# An antibody Fv against Bacteroidota phosphoribosyl-ATP pyrophosphatase

Target sequence: MSIKNDCDNDTLLVKAVPHGPTCHTGTDTCWGEDNESNPLAFLSELQDFIERRHKEMPEGSYTTSLFQKGVNRIAQKVGEEALETVIEATNGTNDKLIYEASDMFYHLIVLLTEKGLRIEDVAAELQKRHDPNWDKARRVKKSKE

Starting Fv: VH: QVQLVQSGAEVKKPGSSVKVSCKASGGSIKYIQISWVRQAPGQGLEWMGWIFRLVGIANYAQKFQGRVIITADESSNTAYMELNSLKSEDTAVYYCAKRGSSSDDSDSLHPGRGFDIWGQGTMVTVSS VL: DIVLTQTPLSLPVSLGDQASISCRSSQSLLDLSGLSDLHWYLQKPGQSPKLLIYKASFRASGVPDRFSGSGSGTDFTLKISRVEAEDLGVYFCSQSEGMDNYTFGAGTKLELK

Predicted structure:
């Protein structure tokens, strides 16, 4: 198994994972071998994991406790982690900013899962708003005036 | 380093209000989450609420909802706690406290979430 | 509402003793990363509280290494390896699991025998 991240260690996500974390494979080479190193793709994989936790509800899981408490508590956690992100952005370090932004994303994905939605739905909405011709109607309006 | 300096002791009658100030130095109150915590004589600590001026949000403990107003004034770099409809059981020392930030602890990669800086306390006595 | 129960409420010691203070939470304080949102404060007579330990086990800046925190989830311990006169006072545990209600233990008074 190779370890590609700097999670240090080393214990990283990885160890917890042999799966369980799940990345798929049970072997010691599981997570690092193929160099699928696009971290953005991991957000979809993370949501697949969170969906399994939603179905299975294993005891002792932090994520199970969120689903047991329900949507109002999950949404509260999203707001709280957003405030933590603001604190670290304005008075913290980049490492701690990433720490809190990661917590915010995790809880947002839990919230989406509770509502039957996926992170891809959010990405698709942002793609729609990132229309390269977004100012085209504005330019036509200016030229007629 | 942030420092918090509070207004002086007050003696109040039941039914009146008190407004305690907490002036920050060494940092802007705008970027700091400030909590208010009180301690009745011989008793433990009781959280009352916080304000985060940057995002314009204040949050209050349920026990004090409707009686406490927490504000912050950027121009004077001062937070305030106003407690209304005072009762004798509101006699306490009132503290302002800053929530820790990660820039204050270079030895840890994890954000601090405790109250790392406290004001000196303001005694409020409510008696007839 | 998360209740923190400290034991003992009073801890008589001699200078140089090892001291151990317990805090138990009514609910788990674990966060996503497996750390616990439990903090320890010392309040000396006539002073405001001072942060000693945050997130169960990290010492705040300037706190001597004779103070150590341990525990996870619901059961936490503060230890002082060698009590000095300046360590006397009341120790509080506190939790910040969420931003909607910060709570404190009732305190443990560390005092001379």

The structures and changes in binding described here are all computed predictions, and none has been measured.

## CDR-H3 and CDR-L1

The first design carries H:S101D and scores level with the starting Fv (H: and L: mark the binder's heavy and light chains, each numbered sequentially; target residues have no prefix). The CDR-H3 serine rests against N91, in a target loop, and hydrogen-bonds to its backbone. Aspartate only grazes N91, so that bond appears dispensable. The start remains the running best.

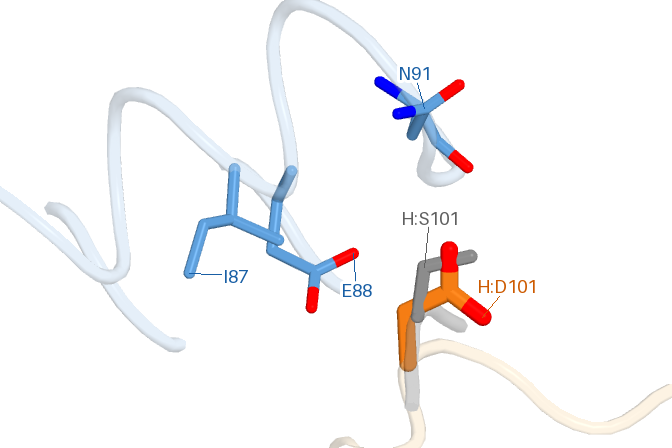
H:S101D near I87, E88 and N91, with the old side chain in gray, the new one in orange and target residues in blue. Only one of the repeated predictions is pictured each time, with dashes for its possible hydrogen bonds; some don't hold up in repeat predictions, and the text doesn't count them.

Pairing L:L30I with L:S33T in CDR-L1 sends computed binding sharply down. Originally, L:L30 just brushes Y62 and L:S33 hydrogen-bonds to Y99. Both replacements branch at the beta carbon, which might crowd the loop, but the mutant has no reliable pose and neither mutation can be singled out.

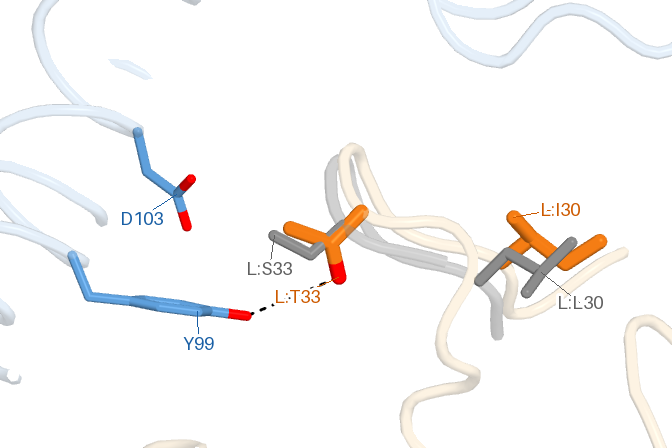
L:S33T and L:L30I, shown with target Y99 and D103.

H:P111S, in CDR-H3, leaves predicted binding about where it was. Proline lies against E88, K96, Y99 and E100, whereas serine makes only glancing contact with E84 and E100. Elsewhere, H:W50 loses L83, while H:L109 settles on Y99 and L:E97 pairs with K69. These gains may offset the losses, but the proline stays.

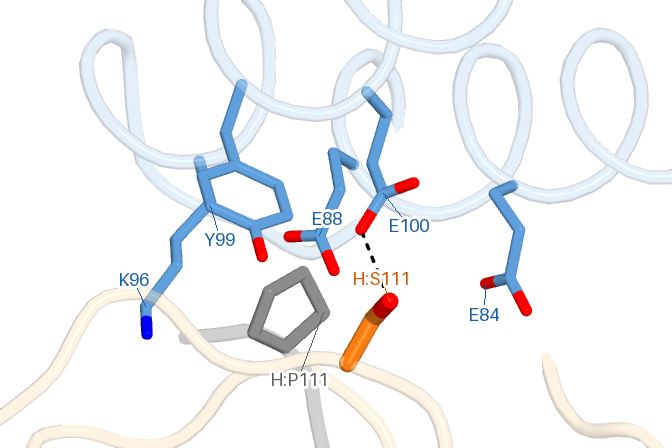
H:P111S among target E84, E88, K96, Y99 and E100.

## Charged residues on the target helices

With H:R113N, the design is predicted to bind far worse. This CDR-H3 arginine lies along E84 and forms salt bridges with E81, E84 and E100. Asparagine is short and neutral, and no dependable pose emerges with it. I infer that this acidic cluster needs a positive charge with enough reach to enter it.

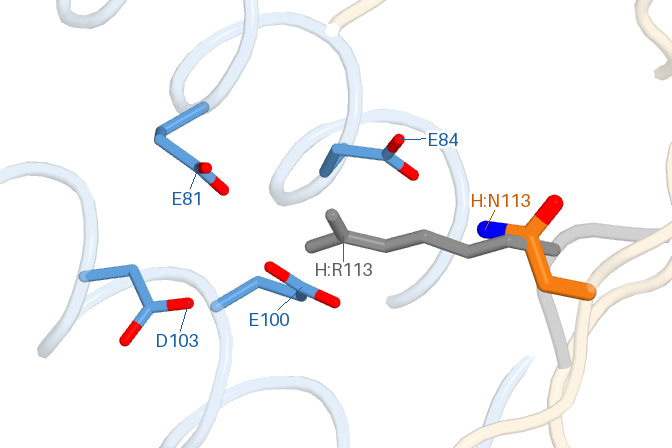
H:R113N, laid onto the earlier design's pose, with target E81, E84, E100 and D103.

L:D100E is expected to reduce affinity. The CDR-L3 aspartate hydrogen-bonds to Q76 while sitting close to the like charge of E80. An extra methylene could spoil that bond or bring the acids closer, although the mutant's pose is too uncertain to tell.

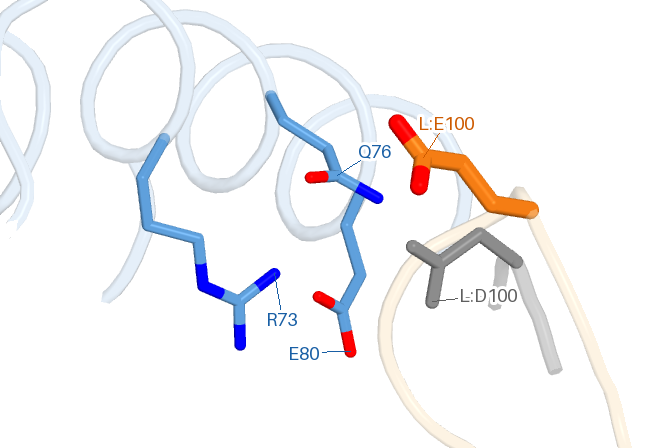
L:D100E beside target R73, Q76 and E80.

## The edges of the interface

Computed binding hardly moves with H:L109K. Leucine at this CDR-H3 position skims D95, K96 and Y99, and lysine skims only K96 and Y99, finding no salt bridge with D95. H:S102 also stops packing against K96, at no evident cost. The mutation is not kept.

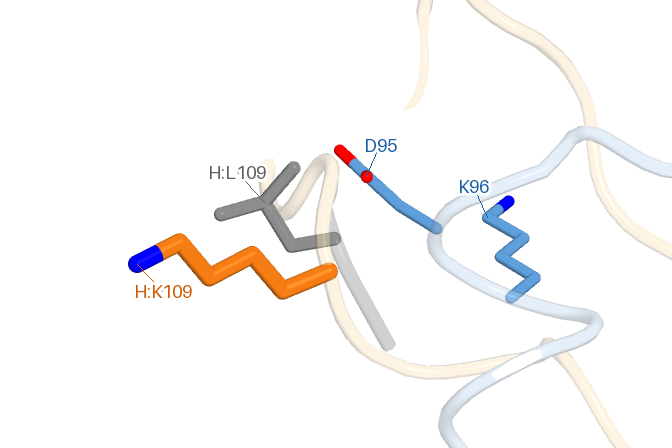
H:L109K near target D95 and K96.

The L:Q27N design likewise ties with the running best, which is still the starting Fv. Glutamine in CDR-L1 only just reaches K69, and the shorter asparagine has no lasting target contact, while H:L109 picks up packing on D95. There was probably little here to lose.

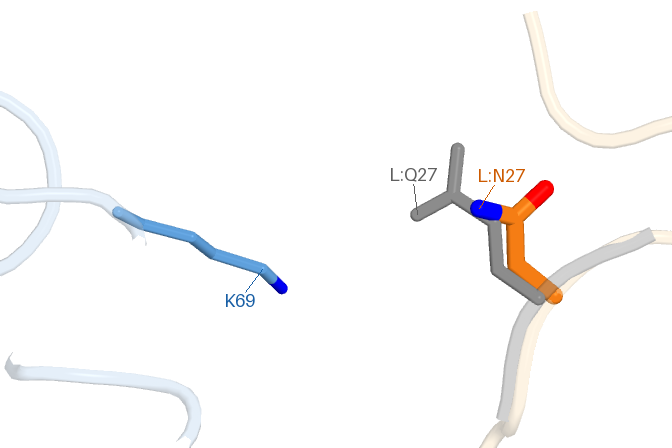
L:Q27N and target K69.

## Around Y99 and E100

H:S103G together with L:S33H is predicted to bind better, and this design becomes the running best. In CDR-H3, glycine gives up the serine's hydrogen bond to the N91 backbone and its packing on G92, and neighbouring H:S102 loses its backbone bond to K96. In CDR-L1, histidine trades the serine's hydrogen bond to Y99 for packing against Y99 and D103 and a hydrogen bond to D103.

An imidazole suits such a spot, offering a flat face to the tyrosine and a donor to the carboxylate. That makes it the more visible explanation, but glycine may also relax its loop, and the credit belongs to the pair.

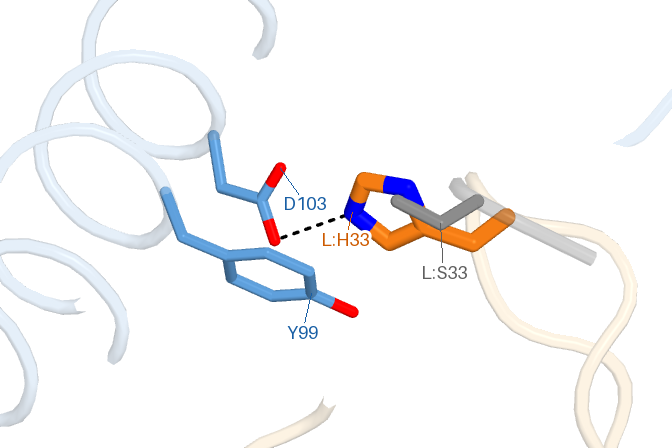
L:S33H with target Y99 and D103.

On this new background, H:R99G plus H:P111S makes no appreciable difference to the score and is set aside. The CDR-H3 arginine's salt bridge to E84 disappears, as does the proline's packing on Y99 and E100, and neither replacement holds a steady contact. H:R113 also loses its bridge to E100. H:L109 now leans on D95 and Y99, which may compensate, though the contacts do not fully explain why so much loss is tolerated.

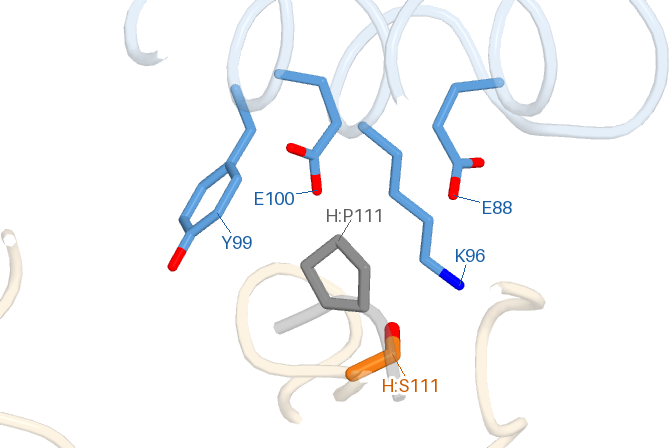
H:P111S, shown with target E88, K96, Y99 and E100.

L:L30V neither raises nor lowers computed binding noticeably, so leucine is retained. Both side chains make only marginal contact with Y62. Since beta branching is tolerated here, suspicion for the earlier CDR-L1 loss shifts toward L:S33T, although valine is not isoleucine and the background has changed.

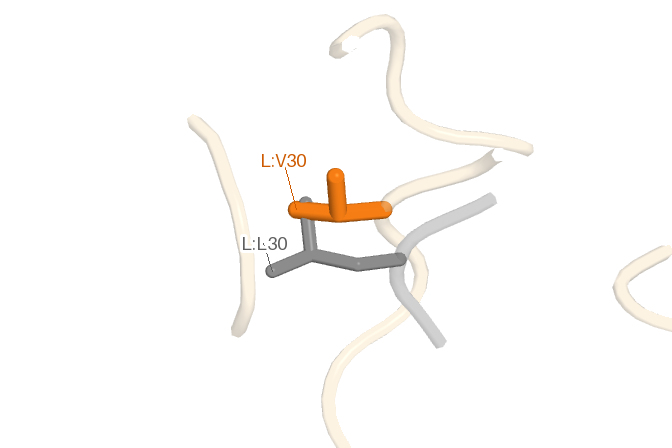
L:L30V, with no target residue close enough to be drawn.

## The L83, V86 and I87 patch

The H:Q33L design scores above the running best and replaces it. Glutamine at this CDR-H1 position has no persistent target contact, and leucine lightly touches I87. So small a contact hardly explains the gain. Possibly a nonpolar side chain fits better beside this hydrophobic helix face, or supports the neighbouring binder loops.

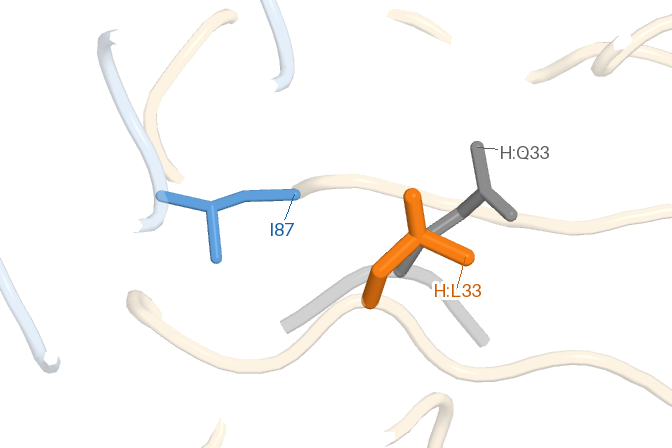
H:Q33L next to target I87.

H:F52I, in CDR-H2, is about even with the running best by the score. Phenylalanine spans L83, V86 and I87, while isoleucine just reaches I87. H:W50 also loses L83 and H:P111 loses E100, against a gain of H:Y31 packing on N91. The contacts do not account well for the tie, and phenylalanine stays.

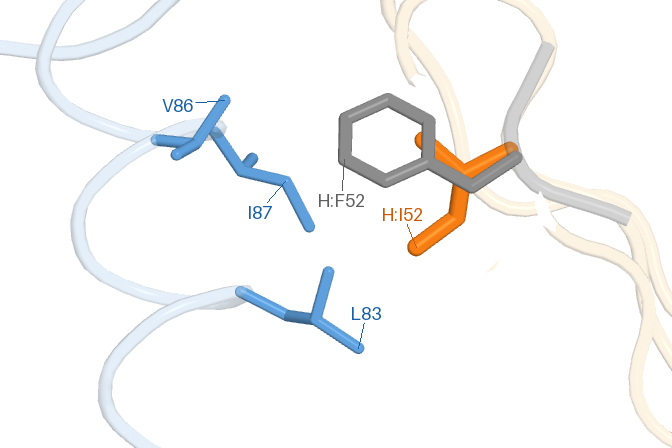
H:F52I facing target L83, V86 and I87.

Computed binding goes up with H:V55L, which is carried forward. Valine at this CDR-H2 position sits on L83. The longer leucine contacts V86 instead, and H:I57 takes over on L83. H:Y31 gains packing on N91, while H:P111 loses E100. The likely benefit is fuller coverage of the nonpolar patch, shared among neighbouring side chains.

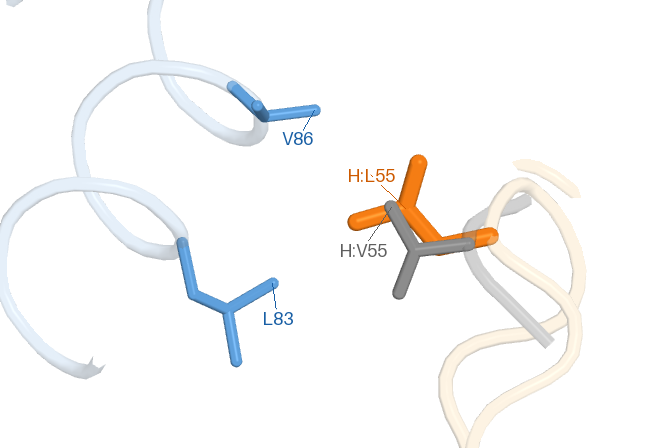
H:V55L with target L83 and V86.

L:M99F, in CDR-L3, is inferior to the running best by the score and is dropped. Methionine packs against E80 and L83, with a backbone hydrogen bond to E80. Phenylalanine keeps all of this and adds contact with E84, so lost contacts are not the explanation. A rigid ring may fit less comfortably among these glutamates than a flexible thioether.

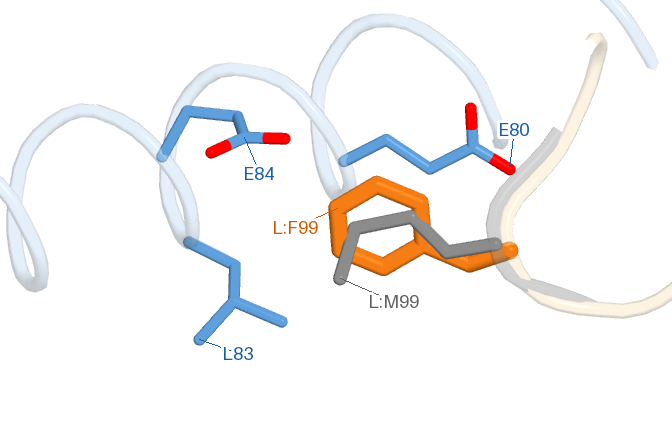
L:M99F against target E80, L83 and E84.

## The assembled interface

The best design overall combines H:Q33L, H:V55L, H:S103G and L:S33H. It is predicted to bind far better than the starting Fv, with moderate confidence in the modelled interface.

Final Fv: VH: QVQLVQSGAEVKKPGSSVKVSCKASGGSIKYILISWVRQAPGQGLEWMGWIFRLLGIANYAQKFQGRVIITADESSNTAYMELNSLKSEDTAVYYCAKRGSSGDDSDSLHPGRGFDIWGQGTMVTVSS VL: DIVLTQTPLSLPVSLGDQASISCRSSQSLLDLHGLSDLHWYLQKPGQSPKLLIYKASFRASGVPDRFSGSGSGTDFTLKISRVEAEDLGVYFCSQSEGMDNYTFGAGTKLELK

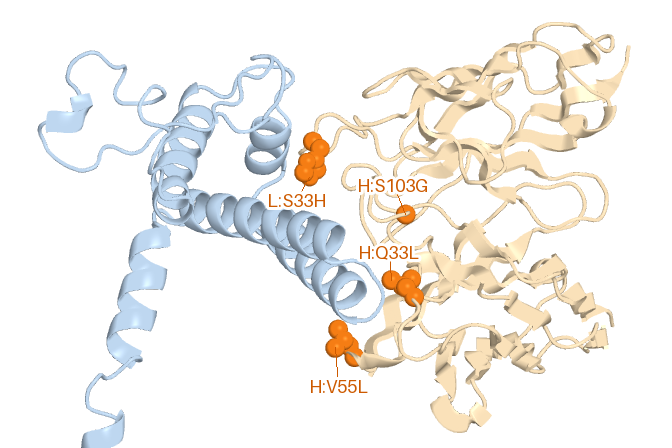
The final complex, with the target in pale blue, the binder in pale orange and side chains that differ from the start as orange spheres.

## What this target wants

The predictions favor hydrophobic cover over L83, V86 and I87, supplied by H:W50, H:F52, H:L55 and H:I57, with leucine nearby at H:33 and methionine at L:99. They also favor a long, positive side chain at H:113, where arginine bridges E84 and E100 in the final model. Along Y62, Y99, D103 and Y106, the preferred arrangement is L:L32 for packing and a ring that can hydrogen-bond at L:33, though histidine was tested only alongside H:S103G. The short acid at L:100 is worth keeping, and finally engages both R73 and Q76.

The mutations to avoid, by these predictions, are a short neutral residue at H:113, glutamate at L:100, phenylalanine at L:99, and L:L30I combined with L:S33T. H:99, H:101, H:109, H:111 and L:27 look more forgiving, as do H:F52I and L:L30V, but the substitutions tried there bring no predicted gain.